Designing a Minibinder Against a Stage 0 Sporulation Protein A Homolog

How can one small protein complement a surface that is part oil, part charge and part bare backbone? Nonpolar side chains gain from being shielded from water, whereas polar groups pay for burial unless they find a partner. That is the problem posed by this site on a Stage 0 sporulation protein A homolog from Eubacteriales.

The target sequence is: MIYQIGICDDENSTCSELESIIMDYFKIAGLNVQLNVWNCAEDFMRDIPAKVDVDILFLDIEMPDYNGIYVGEYIRNDINNDNMHIIYVSSKTNYAMELFKIHPYDFIIKPIDKEKVIKNVSKLLELDEQDNRFFVYEYNRIKNKIHYGDIVYFESDRKHIKIICSDGTEKMFVGKLKELIDKLPFSYAMAAQSFVINIRHVKICKKNSCIMDNGTCINIGRKYKDAFNIKMIEYNKHGGNG

The starting binder, a 70-residue minibinder, is: MKPSEKMTVLEYYREFPWEFNFLEKLLENIPSDEEAREFVEEFFEYYFPDIDEEIKEELTEIFLERRRKR

The predicted pose of the binder on its target:
């Protein structure tokens, strides 16, 4: 597994400092990283649509060509990438009002705090590690496995549970949702008697329903609402975006 | 962040508190309570310009208390 981390900052000293912290962290953790550095917004925006996949981006706000707010809007609106985790870096907080619509993971005020950089990276890697674990099930005496990150939701259908996958496929096994939920990672929540959803795949959360990123609308039962909201809070605290 | 015309900003916060996570993360970067208060008030003026002043004050205190506990 090679993690893709980007740095987009016009200050070479900031780029070097971040690069050193990140490379040292991955070396100590025994993990592989590919680190890409852009010293201007234009080069970053040219590269990203077709050539480079970035999981975590450290993004400076104060750049002379295009500011980081513009770059963030480009990522979210022009290339429609809601999965990239954006960590803004700035010497000032007064830019922050325009950032809320970009849904960044975090904001780091300069000078760079090594511990905050490590905390952000480690929490995001923890989420990725959970998504890469396998849900293992048996159907017709055949053992199967699916990455937890690839499951949009589970749906009860009489004595069977359907697994709705992000690639559009459906799988099934014999089971009960109440027994299943206790074995699932924290990103999974009961939404209704017949639905357990993966919060990673929630696109829009409304008062009494969620729209999943595959387009399915799932109603949140009144009985399940309080526990569901606790799970949403927990997931978002770990750096997931609901 | 768009509460409905029938939902106050306070009701919106109570229903979708995770929508304010980034605000709380920004507040962690602000060293003084006075500056943090000014930032929260600016946030509400920017995103919720029609907010009732009593609700704005109540929410501001909620976010400042949560900041102090972190």
């Amino acid at each position: 597994m090679i993690y893709q981390i980007g740095i987009c900052d016009d200050e070479n000293s900031t780029c070097s400092e971040l690069e050193s912290i990140i490379m040292d962290y991955f070396k100590i953790a025994g993990l592989n990283v590919q680190l890409n550095v852009w010293n201007c917004a234009e080069d970053f925006m040219r590269d990203i649509p077709a050539k480079v996949d970035v999981d975590i981006l450290f993004l400076d706000i104060e750049m002379p060509d295009y500011n980081g707010i513009y770059v963030g809007e480009y990522i979210r609106n022009d290339i429609n990438n809601d999965n990239m985790h954006i960590i803004y870096v700035s010497s000032k907080t007064n830019y922050a009002m325009e950032l809320f619509k970009i849904h960044p993971y975090d904001f780091i005020i300069k000078p760079i705090d090594k511990e905050k950089v490590i905390k952000n990276v480690s929490k995001l890697l923890e989420l990725d590690e959970q998504d890469n674990r396998f849900f293992v099930y048996e159907y017709n005496r055949i053992k199967n496995k699916i990455h937890y990150g690839d499951i949009v939701y589970f749906e009860s259908d009489r004595k069977h549970i359907k697994i709705i996958c992000s690639d559009g496929t459906e799988k099934m096994f014999v089971g009960k949702l109440k027994e299943l939920i206790d074995k699932l990672p924290f990103s999974y929540a009961m939404a209704a008697q017949s639905f357990v959803i993966n919060i990673r795949h929630v696109k829009i959360c409304k008062k009494n329903s969620c729209i999943m990123d595959n387009g399915t609308c799932i109603n949140i039962g009144r009985k399940y609402k309080d526990a569901f909201n606790i799970k949403m809070i927990e997931y978002n605290k770990h750096g997931g975006n609901g | 962040m768009k509460p409905s015309e029938k939902m106050t900003v306070l009701e919106y916060y109570r229903e979708f508190p995770w929508e304010f996570n980034f605000l709380e993360k920004l507040l962690e970067n602000i060293p003084s309570d006075e500056e943090a208060r000014e930032f929260v008030e600016e946030f509400f003026e920017y995103y919720f310009p029609d907010i009732d002043e009593e609700i704005k004050e109540e929410l501001t205190e909620i976010f400042l208390e949560r900041r102090r506990k972190r």

All structures here are models, and every effect on binding comes from calculation rather than experiment. The site includes a largely nonpolar helix bearing the target's Ala96, Met97, Leu99 and Phe100, a loop with His103, Pro104 and Tyr105, and a strand from Asp106 to Ile109. Each variant mutates the best binder so far, called the template, and is compared with it.

What happens if we change Phe22 to Arg and Tyr46 to Leu? Phe22, in the binder's second helix, lies against the target's Leu99, Phe100, Pro104, Asp106 and Phe107, while Tyr46, in the third, touches its Met97. The variant is predicted to bind more weakly, and it has no reliable docked position. Putting a charge into a mostly oily patch is a plausible cause, though either mutation could contribute.

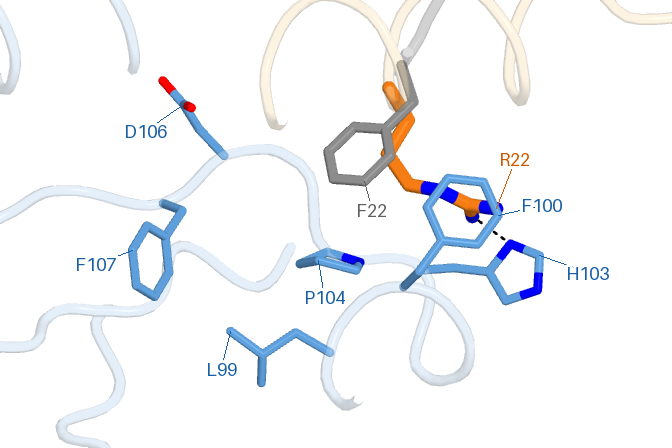
Phe22 to Arg, with the old side chain gray, the new one orange and target residues, including Leu99, Phe100 and Phe107, blue. Here and below, any dashes link polar atoms that lie close in one sampled model; the text follows the consensus of the predictions, so the two can differ.

How about Lys25 to Glu with Glu42 to Asp? Lys25, in the second helix, hydrogen-bonds to the backbone of the target's Tyr105 and rests on its Asp106; Glu42, in the third, contacts its Met97. The calculation disfavors the pair and leaves the binder's placement uncertain. Glutamate cannot normally donate a hydrogen bond and may repel Asp106, but its effect is not isolated.

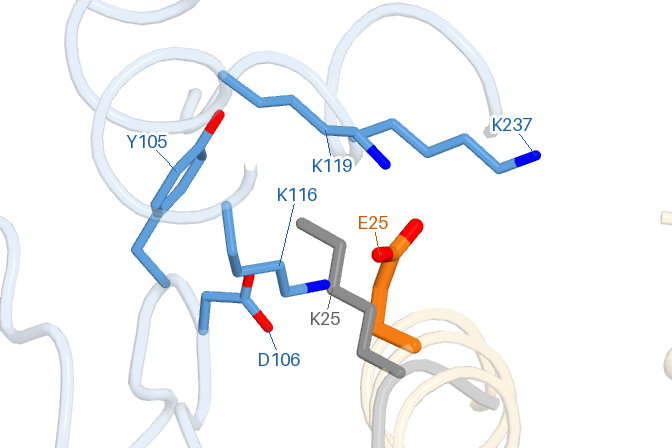
Lys25 to Glu, with the target's Tyr105, Asp106 and Lys116.

What would you expect from Trp18 to Met and Glu42 to Tyr? Trp18, early in the second helix, covers the target's Cys205, Asn229, Met232, Ile233 and Asn236, and Glu42 meets its Met97. This is a poorer predicted binder, without a dependable pose. Methionine may replace the broad ring poorly in this arrangement, or tyrosine may be too bulky.

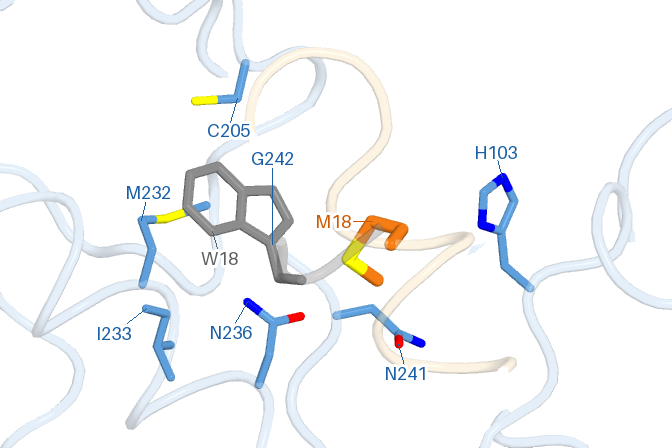
Trp18 to Met, laid onto the template's pose, with the target's Cys205, Met232 and Ile233.

Suppose we change Phe16 to Gly and Ile30 to Ser? Both sit in binder loops, Phe16 against the target's Cys205, Lys206 and Lys207, and Ile30 just grazing its Thr93. The combination is predicted to be deleterious, and no clear binding mode emerges. Both mutations remove nonpolar surface, and glycine may also loosen its loop.

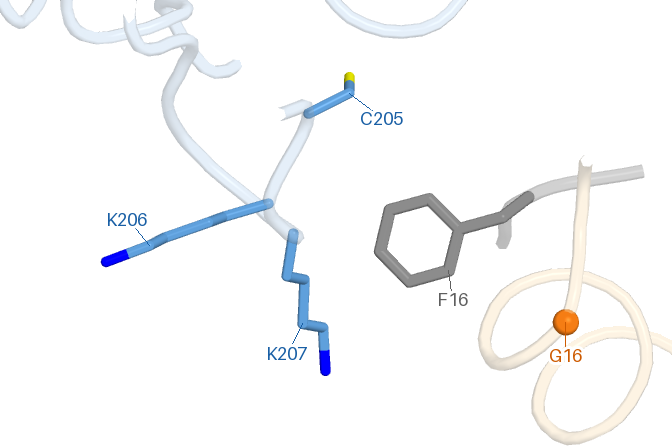
Phe16 to Gly, laid onto the template's pose, with the target's Cys205, Lys206 and Lys207.

Where do Glu19 to Gln and Glu42 to Gly take us? Glu19, in the second helix, has no lasting contact with the target, and Glu42 still touches the target's Met97. The variant is predicted to bind more tightly and becomes the template. Gln19 brushes the target's Phe100 and His103, and Gly42 only skims Met97. The binder shifts, bringing its Trp18 onto the target's Phe100, His103 and Pro104, while its Glu15 leaves the target's Lys207 and Lys225 and its Phe16 leaves Lys206. Shedding acidic groups near a nonpolar surface may ease this move, but neither mutation can claim the credit.

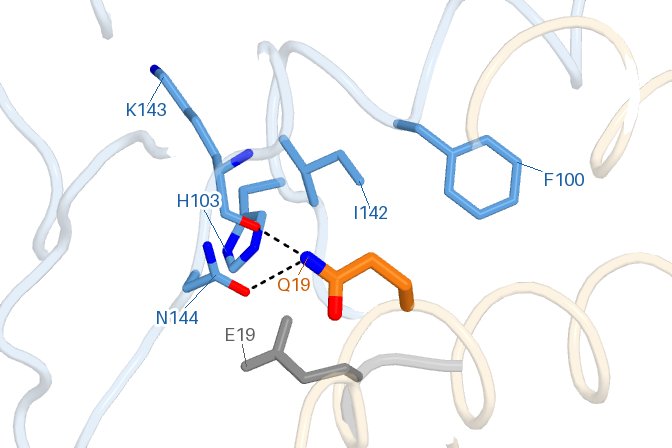
Glu19 to Gln, with the old binder laid onto the new pose, near the target's Phe100 and His103.

What does Lys6 to Asp do alone? Lys6 sits in a loop near the binder's start and makes no consistent target contact. The variant is expected to be a much weaker binder, and it cannot be placed with confidence. The contacts do not explain this, although reversing a charge could disturb the binder's own structure.

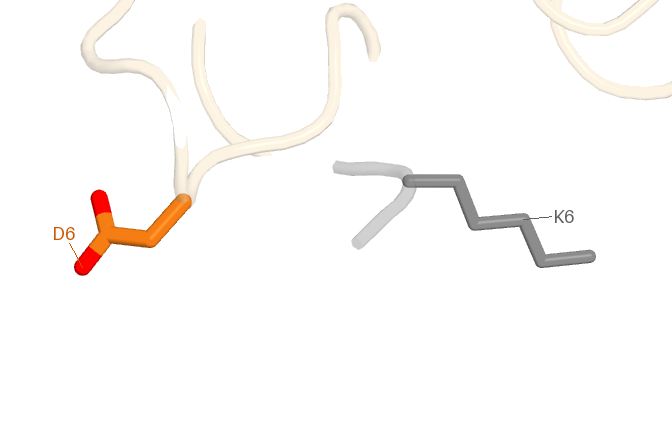
Lys6 to Asp, laid onto the template's pose, with no target residue close enough to draw.

And Ile30 to Phe? In the present template, this loop residue has no steady partner on the target. The mutation is predicted to be beneficial and is carried forward. Phe30 settles against the target's Thr93, and the binder's Phe39 gains contact with the target's Phe100. The larger ring probably spans a gap that isoleucine leaves open.

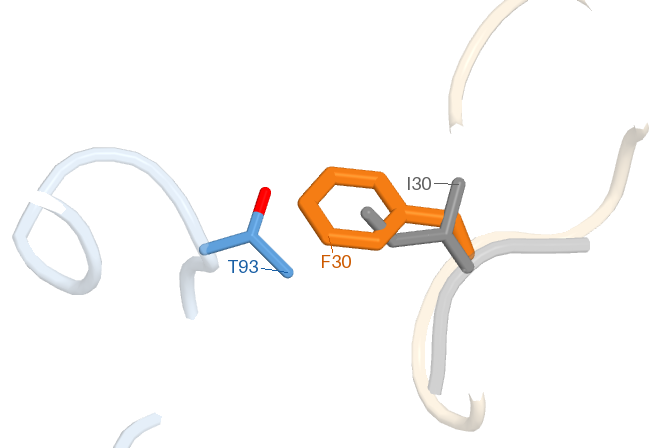
Ile30 to Phe, with the old binder laid onto the new pose, beside the target's Thr93.

What follows from Leu23 to Lys? Leu23, in the second helix, leans on the target's Phe100. Binding is predicted to be far weaker, with no trustworthy pose. The likely reason is that lysine brings a charge needing water or a partner to a place where leucine supplies nonpolar packing.

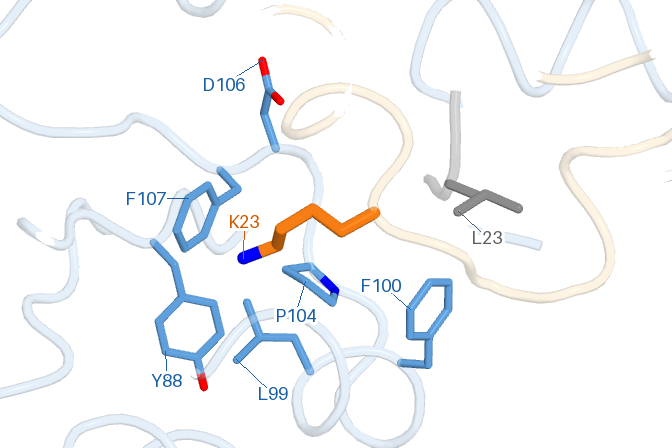
Leu23 to Lys, laid onto the template's pose, with the target's Leu99, Phe100 and Phe107.

Now what of Trp18 to Arg together with Lys25 to Arg? Trp18 lies on the target's Phe100, His103 and Pro104, while Lys25 bonds to its Tyr105 backbone and touches its Asp106. The calculation favors this variant, making it the template. Arg18 forms a salt bridge with the target's Asp82 and stays against His103. Arg25 keeps lysine's contacts and also packs against Tyr105. Elsewhere, the binder's Glu28 pairs with the target's Lys116, and its Asn29 hydrogen-bonds to the target's Ile109 backbone. Arginine's reach and flat, hydrogen-donating tip seem to suit this polar rim, though the two contributions cannot be separated.

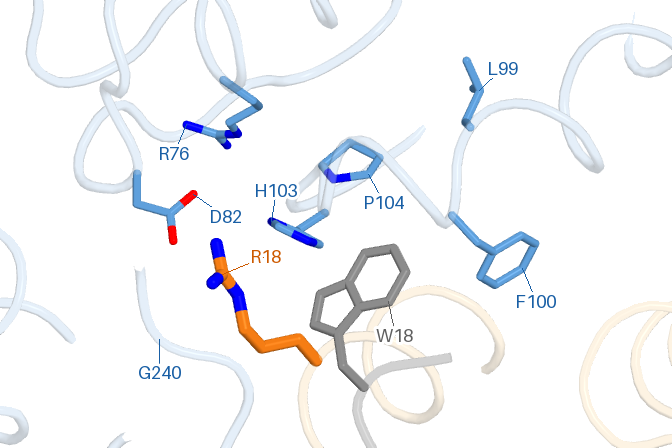
Trp18 to Arg, with the target's Asp82, Phe100, His103 and Pro104.

How does Glu41 to Asp fare? Glu41, in the third helix, makes no regular contact with the target. The result is a far poorer predicted binder. Asp41 finds no partner either, yet the pose moves: the binder's Arg18 loses the target's His103, and its Phe22 loses Leu99 and Asp106. New contacts from the binder's Asn29 and Phe30 apparently do not compensate. Aspartate suits helices less well than glutamate, so the effect may travel through the fold.

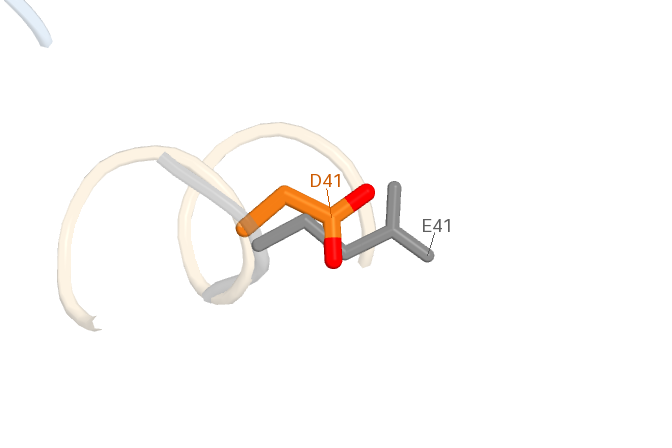
Glu41 to Asp, with the old binder laid onto the new pose and no target residue close enough to draw.

What if Phe22 to Leu is paired with Glu28 to Leu? Phe22 spans the target's Leu99, Phe100, Pro104, Asp106 and Phe107, and Glu28, on the same helix, forms the salt bridge with its Lys116. The pair is strongly disfavored by the calculation. Leu22 retains only Phe100 and Pro104, and Leu28 has no stable contact. The binder's Asn29 trades its bond to the target's Ile109 backbone for one to Lys116, and its Arg14 reaches the target's Cys205. Reduced packing and the missing ion pair probably both hurt.

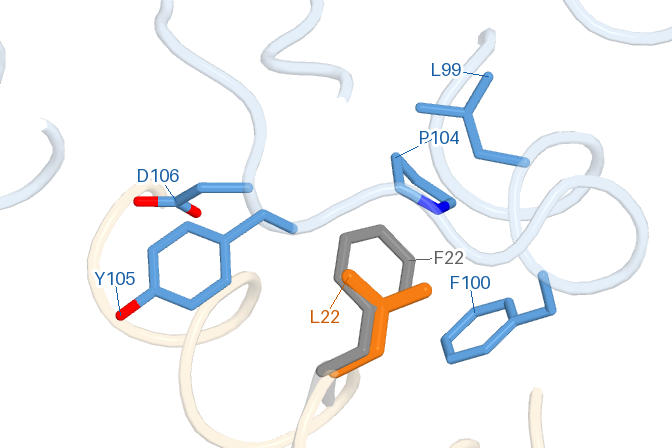
Phe22 to Leu, with the old binder laid onto the new pose, near the target's Leu99, Phe100 and Pro104.

And if Phe22 to Leu comes with Asn29 to Glu instead? Phe22 has those same partners, and Asn29, late in the second helix, packs against the target's Phe107 and Ile109 and hydrogen-bonds to their backbone. This variant is predicted to bind much more weakly. Leu22 again reaches only Phe100 and Pro104. Glu29 touches Ile109 and gains a salt bridge with the target's Lys116, but the backbone bonds disappear. An amide can both donate and accept hydrogen bonds along a strand, which a carboxylate cannot. Leucine's repeated loss of contacts also suggests that it is too small here, though it is never tested alone.

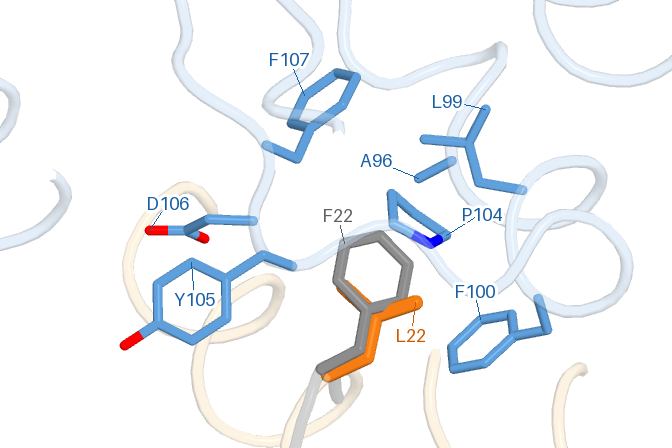
Phe22 to Leu, with the target's Leu99, Phe100, Pro104 and Phe107.

What comes of Arg18 to Glu and Arg25 to Lys? Arg18 engages the target's Asp82 and His103, and Arg25 its Tyr105 and Asp106. We get what is expected to be a weaker binder. Glu18 touches and hydrogen-bonds to His103 but has no salt bridge to Asp82, while Lys25 preserves arginine's contacts. That points toward the charge reversal at position 18, without proving it.

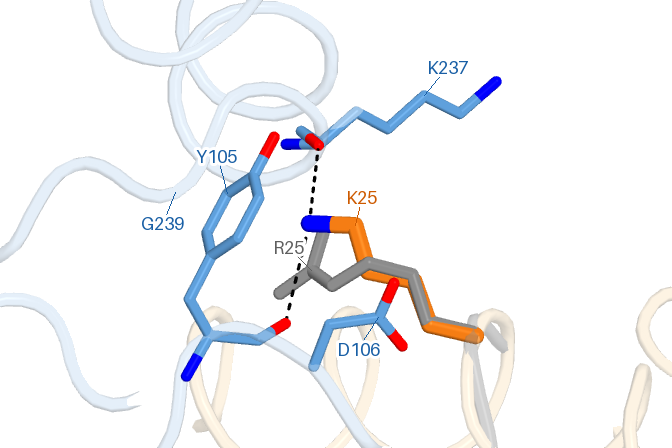
Arg25 to Lys, with the old binder laid onto the new pose, beside the target's Tyr105 and Asp106.

What about the neighboring mutations Arg25 to Asn and Leu26 to Val? Arg25 bonds to the target's Tyr105 backbone and lies along Tyr105 and Asp106, while Leu26 nestles against its Ala96, Phe100 and Phe107. The change is predicted to be highly deleterious, leaving the docking unresolved. Both replacements are shorter and less comfortable in a helix, so lost reach and a weakened helix are each plausible.

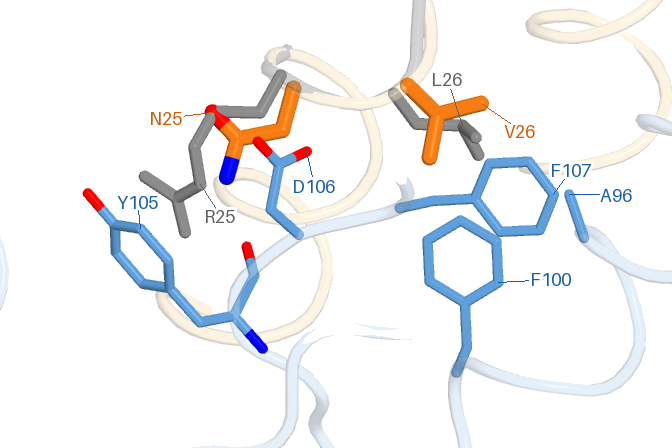
Arg25 to Asn and Leu26 to Val, laid onto the template's pose, with the target's Ala96, Phe100, Tyr105, Asp106 and Phe107.

What should we make of Glu11 to Asp with Tyr46 to Arg? Neither Glu11, in the first helix, nor Tyr46 holds a steady target contact in this template. The variant is a better predicted binder, and both mutations are kept. Asp11 remains unengaged, but Arg46 forms a salt bridge with the target's Glu98. That new pairing is the likelier explanation, although it is not tested separately.

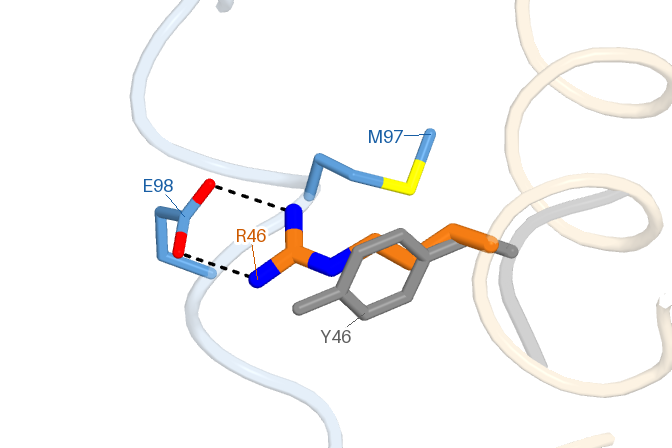
Tyr46 to Arg, with the target's Met97 and Glu98.

How would Pro17 to Gly and Arg67 to Trp play out? Pro17 begins the second helix, Arg67 lies in the fourth, and neither is in steady touch with the target. The calculation disfavors the variant by a wide margin. Trp67 stays unengaged, while Gly17 makes a backbone hydrogen bond with the target's Lys237. The pose shifts, bringing the binder's Thr8 and Leu10 onto the target's Cys205 to Lys207. Meanwhile its Arg18 loses the target's Asp82, Phe22 loses Asp106, and Arg25 loses the Tyr105 backbone bond. Proline's rigidity may have helped hold the helix in place.

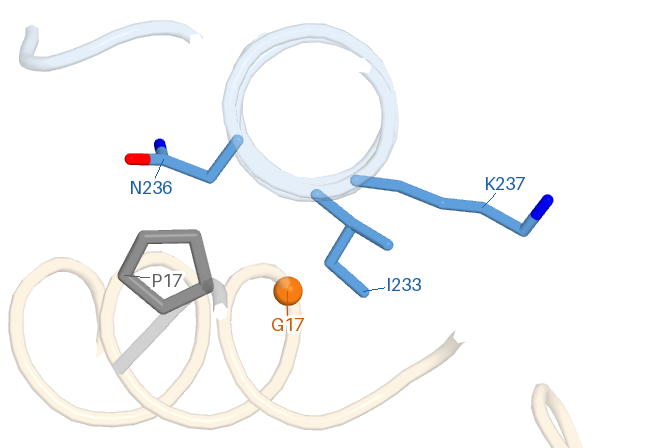
Pro17 to Gly, with the old binder laid onto the new pose, near the target's Ile233, Asn236 and Lys237.

The best design overall therefore carries Glu11 to Asp, Trp18 to Arg, Glu19 to Gln, Lys25 to Arg, Ile30 to Phe, Glu42 to Gly and Tyr46 to Arg. It is predicted to bind far more tightly than the starting binder, with a confidently modelled interface.

Its sequence is: MKPSEKMTVLDYYREFPRQFNFLERLLENFPSDEEAREFVEGFFERYFPDIDEEIKEELTEIFLERRRKR

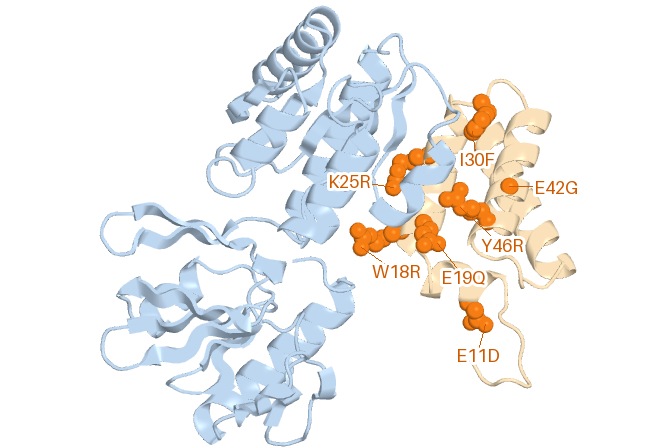
The final complex, with the target pale blue, the binder pale orange and side chains that differ from the start as orange spheres.

So what does this target want? The predictions favor a nonpolar core around the target's Ala96, Met97, Phe100 and Phe107, supplied by the binder's Phe22, Leu23, Leu26, Phe39, Phe43 and Tyr47, with Phe30 extending it to the target's Thr93. A broad ring appears preferable at position 22, and leucine at 23 and 26.

Around that core, they favor polar groups with specific partners. The binder's Arg25, Asn29 and Tyr47 hydrogen-bond to target backbone, so a long basic residue suits 25 and an amide suits 29. The binder's Arg18, Glu28 and Arg46 meet the target's Asp82, Lys116 and Glu98, respectively. Its Arg70 remains near the target's like-charged Lys119, a possible liability left untested.

The predictions discourage charges in the core, smaller core side chains, and acids at binder positions 18, 25 and 29, though much of this evidence comes from paired mutations. They also warn against assuming that a residue without target contacts is free to change, since aspartate at either position 6 or 41 is enough to weaken predicted binding sharply.